Scientist: This site mixes exposed aromatic and aliphatic side chains with charged groups and a stretch of open backbone. How does a binder cover the greasy parts while satisfying the polar ones? The target is the bacterial UPF0102 protein AUJ75_00575, and the binder is a nanobody, numbered sequentially rather than by an antibody scheme.

Target: MHNTGKGRFGEAVAVRFLKKRGYSILNKNYRCRFGEMDIIAREGATLCFIEVKFRYDTRYGLPEESITPKKIFRLYKIADYYLSYNGLADISCRFDVVSIMKNEKGLLDIKVIKEAF

Starting binder: QVQLQESGGGLVQPGGSLRLSCAASGSIFDVKATGWYRQAPGKQREPVAISPDKYGPLYAEPVKGRFTISRDNAQNKVYLQMNSLKPEDTAVYYCWLLPKGTNRWSWGQGTQVTVSS

Here is the predicted structure of the unmutated complex.
């Protein structure tokens, strides 16, 4: 919700970028009892569970490198719940990260790290 | 599709140890992740230990320091060493594997672990 304007902005940026890269968006801010998944999308036949990471600089590492072990574990919980709830036992799936960094000129450097974890 | 078969479950007293084994019909060295989930009576299945290919092993908080996941690529086996077992560890334990390429989640049939005096 209004936790940070950057969070909603980052997710909106990621959705637009993913659509340009051929992803079909299925859910935004998917919630279940185990937490939230930023974006669930499909790339071809593959179901993608996507975390959006936003950083202002690289002094603290790359965005995908900042995903904590606890967060990764939670994302596996959410993915299993999603697959079970929707009866998707026979679908290819993976975890992707959309990395968004604001450079010194104020422009966004966006990339998708497929199979991030 | 990889077929998984668990073994090593049983009845054990609190404080005891068990070693679960999971035999895979295909190679496990070329996987994105492998691990163990459990389902206690009346609860949702949850991950206990996950070994992603790009990260060290990840553990649920209640089992950290007590459980250790490992694998033997030559024998196509995944193990879960469970020490200092508690009654709340009572559950059906499922071996789980995510092979590269297909990205289809594979599950074993489960092995019962009961911790009771």
């Amino acid at each position: 919700m209004h936790n940070t304007g950057k969070g909603r902005f980052g997710e909106a940026v990621a959705v637009r970028f993913l659509k340009k890269r051929g992803y079909s968006i299925l859910n935004k801010n998917y919630r279940c009892r185990f937490g939230e998944m930023d974006i669930i999308a499909r790339e071809g036949a593959t179901l993608c569970f996507i975390e959006v990471k936003f950083r202002y600089d690289t002094r603290y590492g790359l965005p995908e490198e900042s995903i904590t072990p606890k967060k990764i574990f939670r994302l596996y919980k959410i993915a299993d719940y999603y697959l079970s709830y929707n009866g998707l036992a026979d679908i290819s799936c993976r975890f992707d990260v959309v990395s968004i960094m604001k450079n010194e000129k104020g422009l966004l450097d966006i990339k998708v790290i497929k199979e991030a974890f | 599709q990889v077929q998984l078969q668990e073994s090593g479950g049983g009845l054990v007293q609190p404080g005891g140890s068990l070693r679960l084994s999971c035999a895979a019909s295909g190679s496990i060295f070329d996987v994105k992740a492998t691990g163990w989930y459990r389902q206690a009576p009346g609860k949702q299945r949850e991950p206990v230990a996950i070994s992603p290919d790009k990260y060290g092993p990840l553990y649920a908080e209640p089992v950290k320091g007590r459980f250790t996941i490992s694998r033997d690529n030559a024998q196509n086996k995944v193990y879960l060493q469970m020490n200092s077992l508690k009654p709340e560890d009572t559950a059906v334990y499922y071996c789980w594997l995510l092979p590269k390429g297909t990205n289809r989640w594979s599950w074993g049939q489960g092995t019962q672990v009961t911790v009771s005096s």

Colleague: Every structure and outcome here is a prediction, with nothing measured. The binder's framework and CDR2 lie against a target helix bearing Phe73, Tyr76 and Asp80, while CDR3 runs along the target strand at Cys93. Changes are always in the binder, and the residues they contact are the target's.

Scientist: Take p.Tyr55Arg with p.Arg104Tyr. In CDR2, Tyr55 rests on target Ile72; in CDR3, Arg104 forms a salt bridge with target Asp90. Does this weaken or strengthen the association?

Colleague: It greatly weakens the predicted association, and no reliable pose emerges. Putting charge beside a hydrophobic residue and removing a salt bridge could both hurt.

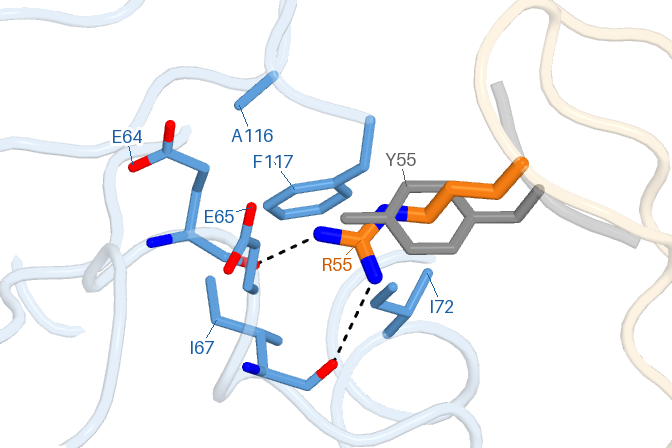
The site of p.Tyr55Arg near target Ile67, Ile72 and Phe117, with the old side chain gray, the new one orange and target residues blue. The close-ups each come from a single predicted structure, whose polar contacts are dashed; the text goes by what most predictions agree on, which may be fewer bonds.

Scientist: Do p.Arg104Trp and p.Trp105Asn favour binding? Arg104 pairs with Asp90, and Trp105 covers target Tyr76, Ala79, Asp80, Leu83, Cys93 and Phe95.

Colleague: They disfavour predicted binding. Trp104 takes over most of that patch and hydrogen-bonds to Asp80, while Asn105 only grazes the loop around Asp90. The relocated ring apparently cannot replace the original ring and salt bridge together.

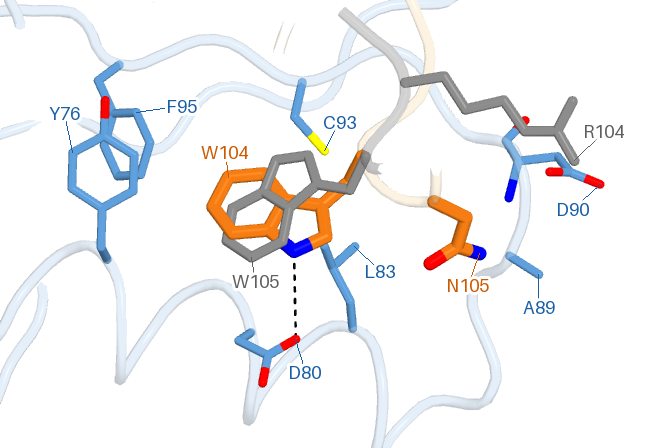
Changes p.Trp105Asn and p.Arg104Trp near target Tyr76, Asp80, Asp90 and Phe95.

Scientist: How does affinity respond to p.Ala33Val, p.Ile50Trp, p.Asn103Arg and p.Trp105Lys? Ala33 in CDR1 grazes Tyr76, Ile50 in CDR2 contacts Phe73 and Tyr76, Asn103 pairs backbone to backbone with Cys93, and Trp105 covers its patch.

Colleague: Predicted affinity falls steeply, with no dependable placement. Lysine seems a poor substitute for a broad ring, though any of these changes might contribute.

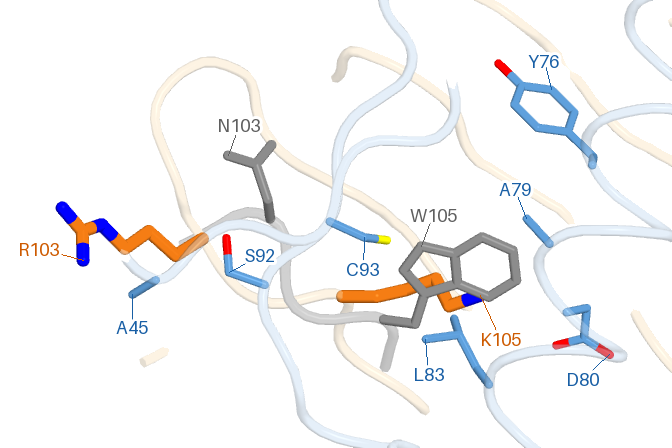
Changes p.Asn103Arg and p.Trp105Lys near target Tyr76, Leu83 and Cys93.

Scientist: Consider p.Ile50Glu, p.Tyr55Ile, p.Leu58Val and p.Tyr59Arg, all in CDR2. Ile50 meets Phe73 and Tyr76, Tyr55 meets Ile72, Leu58 covers Pro69, Ile72 and Phe73, and Tyr59 brushes Phe73. Stronger or weaker?

Colleague: Far weaker in the prediction, which cannot settle on a pose. Burying glutamate against aromatic rings is one plausible cost.

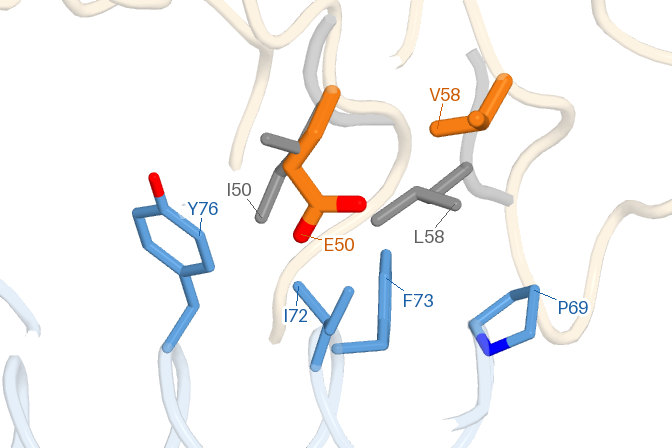
Changes p.Ile50Glu and p.Leu58Val, overlaid on the earlier pose, near target Ile72, Phe73 and Tyr76.

Scientist: In CDR3, Leu98 skims Cys93 and Asn103 bonds to its backbone. Do p.Leu98Phe and p.Asn103Leu favour binding?

Colleague: Predicted binding suffers. Phe98 reaches Phe95, and Leu103 lies along target residues 91 to 93, but the backbone bond disappears, as does binder Arg45's salt bridge to Asp80. The added packing probably fails to repay those losses.

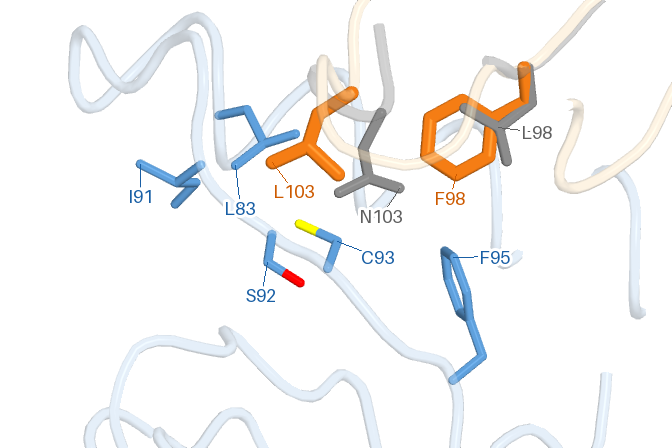
Changes p.Asn103Leu and p.Leu98Phe, with the old binder overlaid on the new pose, near target Ile91, Cys93 and Phe95.

Scientist: What happens to affinity with p.Ile50Lys, p.Tyr59Glu, p.Asn103Tyr and p.Arg104Leu? Ile50 and Tyr59 face Phe73, Asn103 bonds to Cys93, and Arg104 pairs with Asp90.

Colleague: Predicted affinity drops sharply, leaving the pose uncertain. I suspect the charge introduced at hydrophobic position 50 and the charge removed at 104.

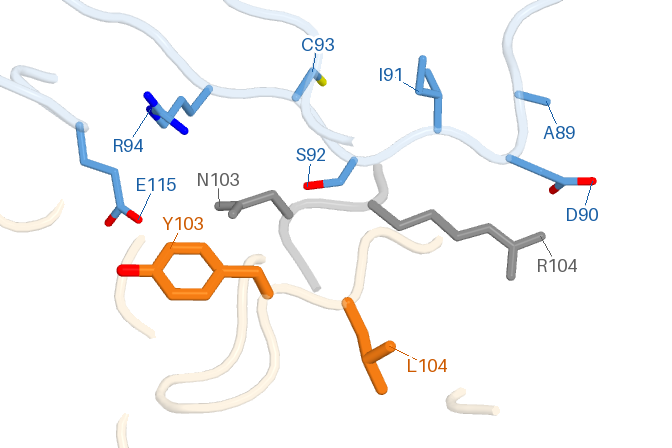
Changes p.Asn103Tyr and p.Arg104Leu, overlaid on the earlier pose, near target Asp90, Ser92 and Cys93.

Scientist: In CDR3, Thr102 makes a backbone hydrogen bond to target Ser92, close to Arg104's salt bridge. Do p.Thr102His and p.Arg104Phe tighten or loosen the association?

Colleague: They are predicted to loosen it. His102 only brushes Ser92, Phe104 only brushes Ile91, and binder Trp105 leaves Asp80. Polar links seem to be traded for very little.

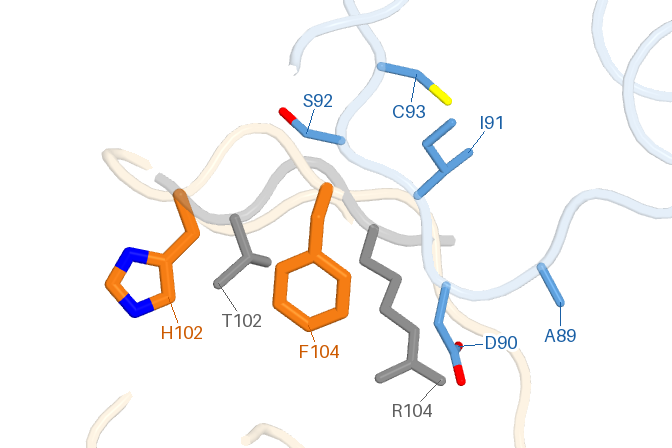
Changes p.Arg104Phe and p.Thr102His near target Asp90, Ile91 and Ser92.

Scientist: Is binding favoured by p.Tyr55Trp, p.Tyr59Val, p.Leu98Tyr and p.Trp105Asn? Tyr55 sits on Ile72, Tyr59 and Leu98 lightly touch Phe73 and Cys93 respectively, and Trp105 spans helix and strand.

Colleague: It is strongly disfavoured in the model, with no trustworthy pose. Asparagine probably leaves much of tryptophan's patch bare, though that effect is not isolated.

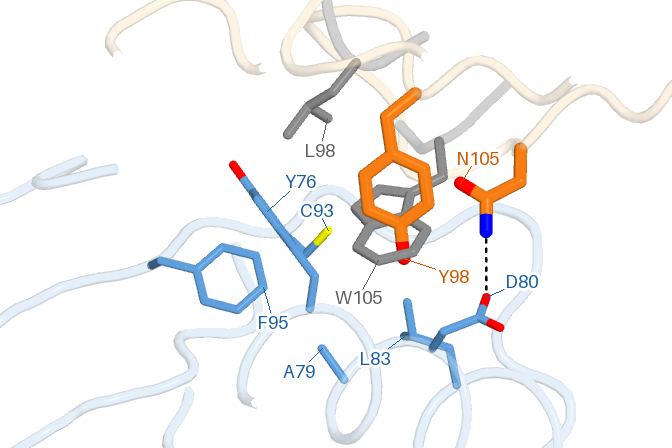
Changes p.Trp105Asn and p.Leu98Tyr near target Tyr76, Leu83 and Phe95.

Scientist: Leu58 covers Pro69, Ile72 and Phe73, and Tyr59 brushes Phe73. Where does affinity go with p.Leu58Lys and p.Tyr59Leu?

Colleague: Predicted affinity falls a long way, and the binder finds no clear position. Lysine may be unwelcome on a hydrophobic surface next to target Lys70.

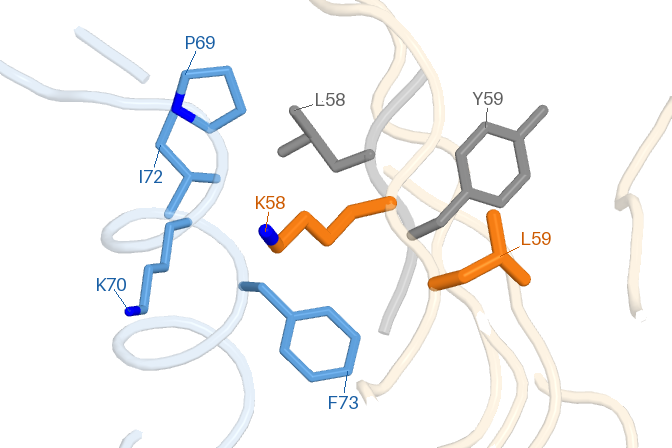
Changes p.Leu58Lys and p.Tyr59Leu near target Pro69, Lys70 and Phe73.

Scientist: Ile28 in CDR1 has no lasting target contact, and Asn103 bonds to Cys93. Do p.Ile28Leu and p.Asn103Gly weaken or strengthen the association?

Colleague: They strengthen the predicted association, making this the current lead. Leu28 stays clear of the target and Gly103 keeps the backbone bond, while binder Leu98 gains Phe95 and Arg104 gains Ile91. Glycine may let the loop settle closer, though the two changes cannot be separated.

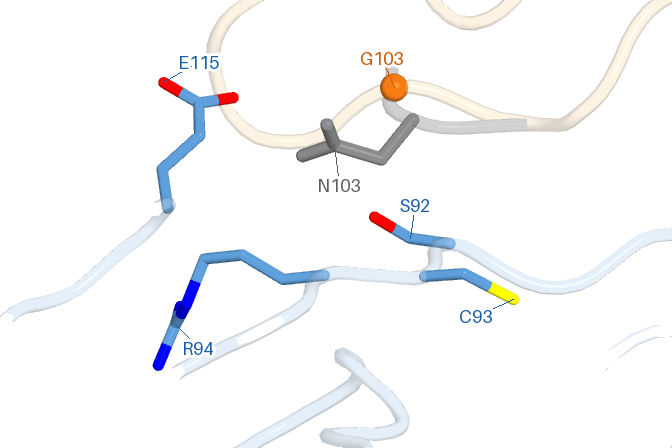
Change p.Asn103Gly near target Ser92, Cys93 and Arg94.

Scientist: On that lead, do p.Tyr59Ser and p.Gly101Ser favour binding? Tyr59 brushes Phe73, and Gly101 in CDR3 makes a backbone hydrogen bond to target Glu115.

Colleague: They disfavour predicted binding. Ser59 still brushes Phe73, but Ser101 loses contact. Despite new contacts elsewhere, binder Lys32 releases Glu115 and Phe117, and Arg104's salt bridge breaks. The turn may need glycine's backbone freedom.

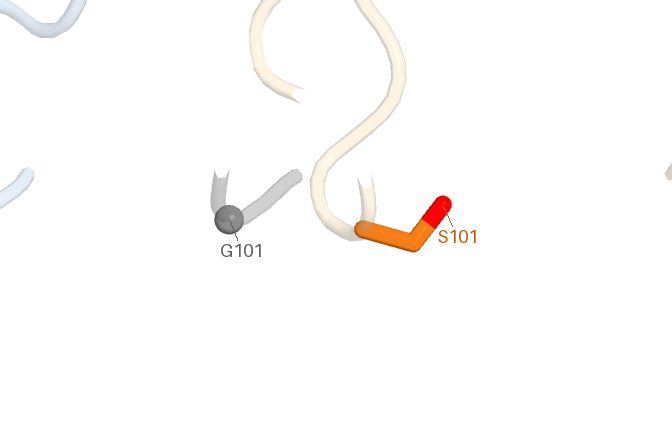
Change p.Gly101Ser, with the old binder overlaid on the new pose and no target residue close enough to show.

Scientist: How is affinity affected by p.Ala33Glu, p.Leu58Phe, p.Tyr59Ser and p.Arg104Tyr? Ala33 now rests on Tyr76, Leu58 and Tyr59 face Phe73, and Arg104 holds Asp90 and Ile91.

Colleague: Predicted affinity plunges, with no convincing pose. Charge against Tyr76, crowding at 58 and the missing salt bridge are all candidates.

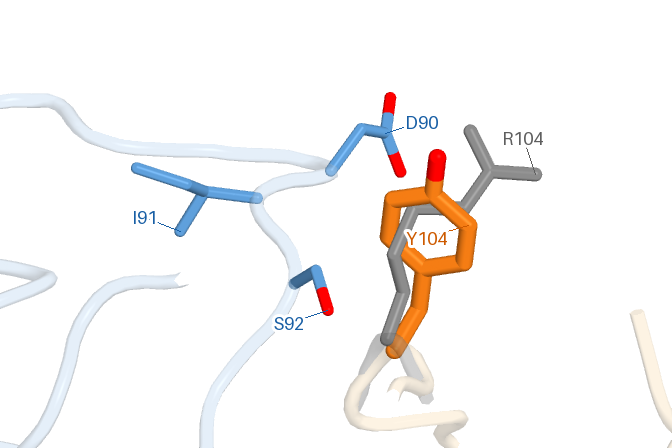
Change p.Arg104Tyr near target Asp90, Ile91 and Ser92.

Scientist: In CDR2, Pro52 makes no persistent contact, while Leu58 covers Pro69, Ile72 and Phe73. Stronger or weaker with p.Pro52Val and p.Leu58Ala?

Colleague: Stronger in the prediction, so this becomes the current lead. Val52 reaches Ile72 and Phe117, and Ala58 retains Pro69 and Phe73. Binder Tyr55 gains Phe117 and a hydrogen bond to Ala116's backbone, and framework Tyr37 bonds to Asp80. Shifting bulk from 58 to 52 seems to improve the fit.

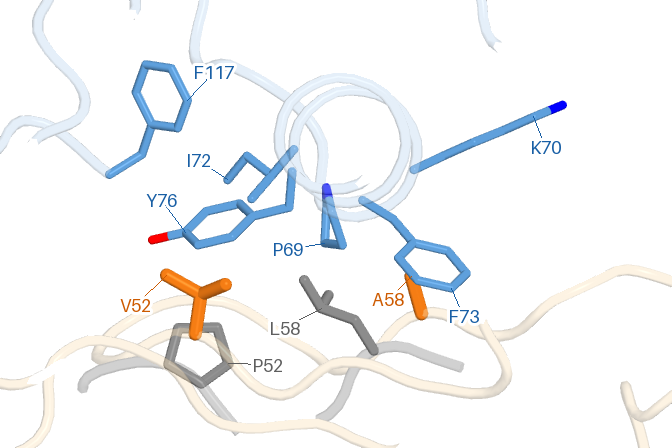
Changes p.Leu58Ala and p.Pro52Val near target Pro69, Ile72, Phe73 and Phe117.

Scientist: Do p.Lys32Tyr and p.Gly56Tyr favour binding? Lys32 in CDR1 lies against Glu115 and Phe117, bonding to Glu115's backbone, and Gly56 in CDR2 skims Pro69.

Colleague: They disfavour predicted binding. Tyr32 keeps the packing but bonds to Phe117's backbone instead, and Tyr56 still only skims Pro69. Binder Val52 trades Ile72 for Tyr76. These contacts offer no clear explanation.

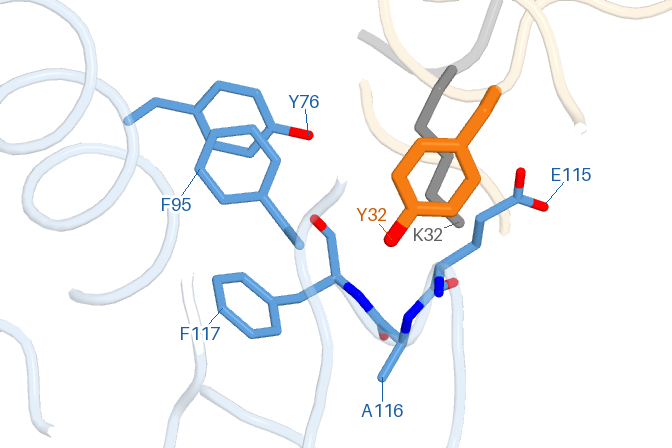
Change p.Lys32Tyr near target Glu115, Ala116 and Phe117.

Scientist: Ala33 rests on Tyr76, and Lys100 in CDR3 grazes Glu115. What do p.Ala33Ile and p.Lys100Leu do to affinity?

Colleague: Predicted affinity falls steeply. Leu100 remains peripheral and Ile33 adds Phe117, but binder Val52 loses Phe117, Tyr55 loses its hydrogen bond, and Lys32 stops packing against Glu115. Isoleucine may be displacing its neighbours.

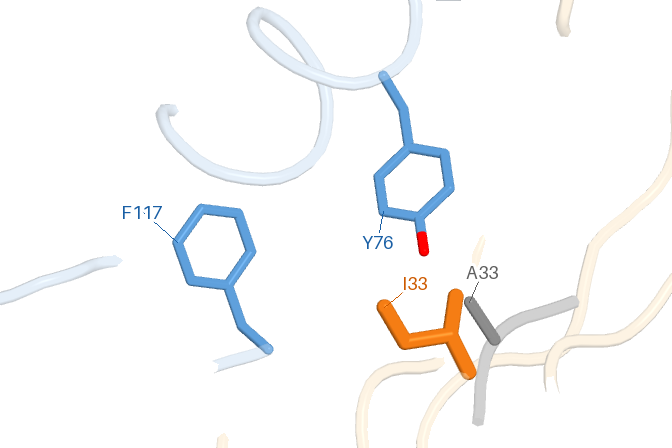
Change p.Ala33Ile near target Tyr76 and Phe117.

Scientist: Do p.Lys32Gly, p.Tyr55Trp, p.Tyr59Arg and p.Arg104Trp weaken or strengthen the association? Lys32 holds Glu115 and Phe117, Tyr55 meets Ile72, Ala116 and Phe117, Tyr59 brushes Phe73, and Arg104 pairs with Asp90.

Colleague: They greatly weaken the predicted association. Trp55 keeps tyrosine's contacts and adds Ile67, and Arg59 remains marginal. Gly32 loses contact, however, and Trp104 packs without a salt bridge, which are the likelier costs.

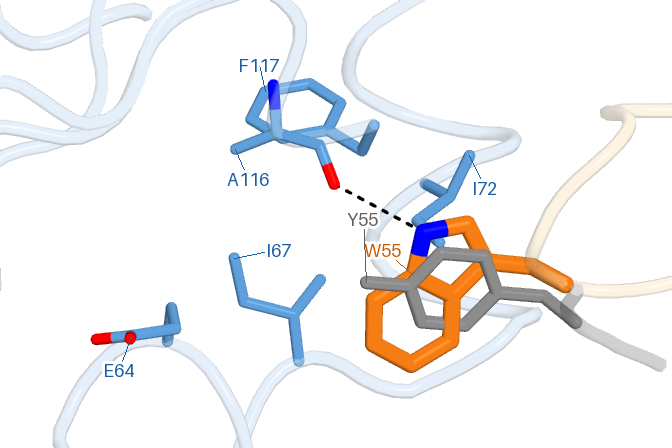
Change p.Tyr55Trp near target Ile67, Ile72, Ala116 and Phe117.

Scientist: Is binding favoured by p.Lys32Ile and p.Leu98Phe? Lys32 holds Glu115 and Phe117, and Leu98 now contacts Tyr76 and Phe95.

Colleague: Predicted binding is about the same, so the current lead stays. Ile32 keeps the packing without the hydrogen bond, and Phe98 adds Cys93. Binder Tyr55 loses its hydrogen bond and Trp105 loses Phe95, so gains and losses may cancel.

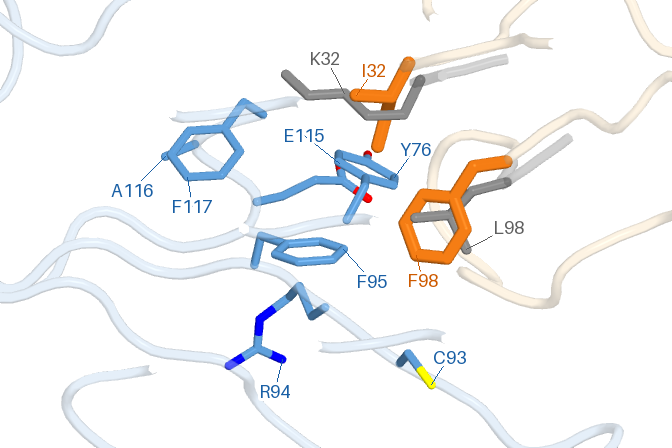
Changes p.Lys32Ile and p.Leu98Phe near target Cys93, Phe95, Glu115 and Phe117.

Scientist: Ala33 and Ile50 both touch Tyr76, and Ile50 also meets Phe73. How does affinity move with p.Ala33Leu and p.Ile50Tyr?

Colleague: Predicted affinity drops sharply, and no pose is secure. Two larger side chains probably overcrowd the space around Tyr76.

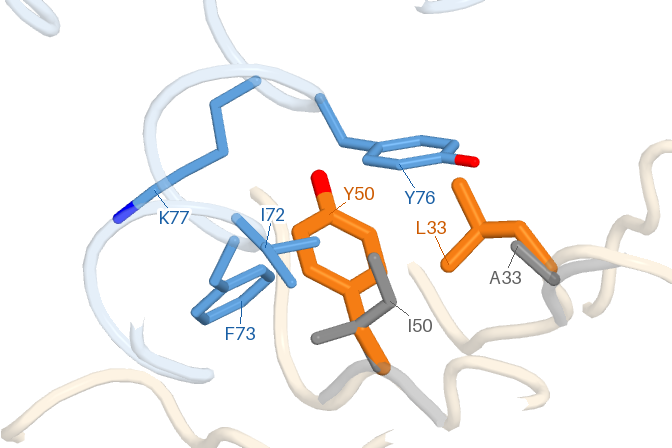
Changes p.Ile50Tyr and p.Ala33Leu, overlaid on the earlier pose, near target Phe73 and Tyr76.

Scientist: Take p.Tyr55Phe, p.Gly56Leu, p.Lys100Gly and p.Arg104Lys. Tyr55 meets Ile72 and Phe117 and bonds to Ala116, Gly56 skims Pro69, Lys100 grazes Glu115, and Arg104 holds Asp90 and Ile91. Weaker or stronger?

Colleague: Stronger in the prediction, giving a new lead. Phe55 gives up the hydrogen bond but contacts Ile67, Ile72 and Phe117, and Lys104 preserves the salt bridge. Leu56 and Gly100 stay peripheral, while binder Val52 gains Tyr76 and Leu98 loses it. Fuller hydrophobic coverage may help, but no single change can take the credit.

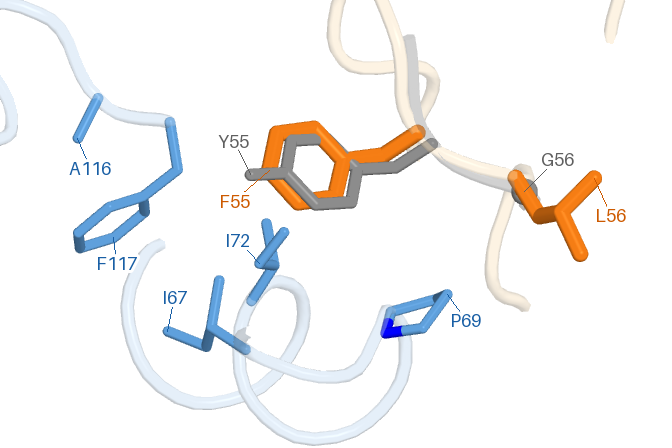
Changes p.Tyr55Phe and p.Gly56Leu near target Ile67, Pro69, Ile72 and Phe117.

Scientist: Which design is best overall?

Colleague: That one, with a confidently modelled interface and predicted binding far better than the start. It carries p.Ile28Leu, p.Pro52Val, p.Tyr55Phe, p.Gly56Leu, p.Leu58Ala, p.Lys100Gly, p.Asn103Gly and p.Arg104Lys.

Final binder: QVQLQESGGGLVQPGGSLRLSCAASGSLFDVKATGWYRQAPGKQREPVAISVDKFLPAYAEPVKGRFTISRDNAQNKVYLQMNSLKPEDTAVYYCWLLPGGTGKWSWGQGTQVTVSS

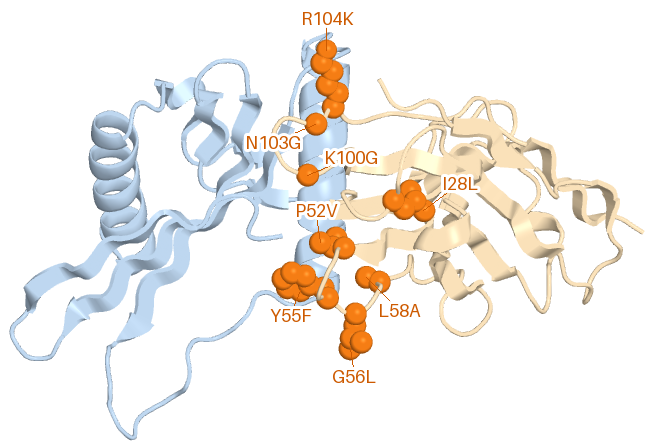
The whole final complex, with the target pale blue, the binder pale orange and side chains that differ from the start as orange spheres.

Scientist: So what does this target want from a binder?

Colleague: The predictions favour closely fitted hydrophobic cover over target Ile72, Phe73, Tyr76 and Phe117, supplied by binder Ile50, Val52 and Phe55, with small alanines at 33 and 58. Binder Trp105 spans target Tyr76, Leu83 and Phe95, flanked by Trp96 and Leu98.

Around that core, they favour a positive side chain at binder 104 for target Asp90, binder Tyr37 and Arg45 for target Asp80, and a side chain at 32 long enough to reach target Glu115 and Phe117. Binder Gly101, Thr102 and Gly103 provide backbone hydrogen bonds to target Glu115, Ser92 and Cys93.

Most changes come in groups, so the cautions are inferences. The predictions argue against charge on the hydrophobic face, extra bulk at binder 33 or 50, replacing Gly101 or Trp105, and giving up the positive charge at 104.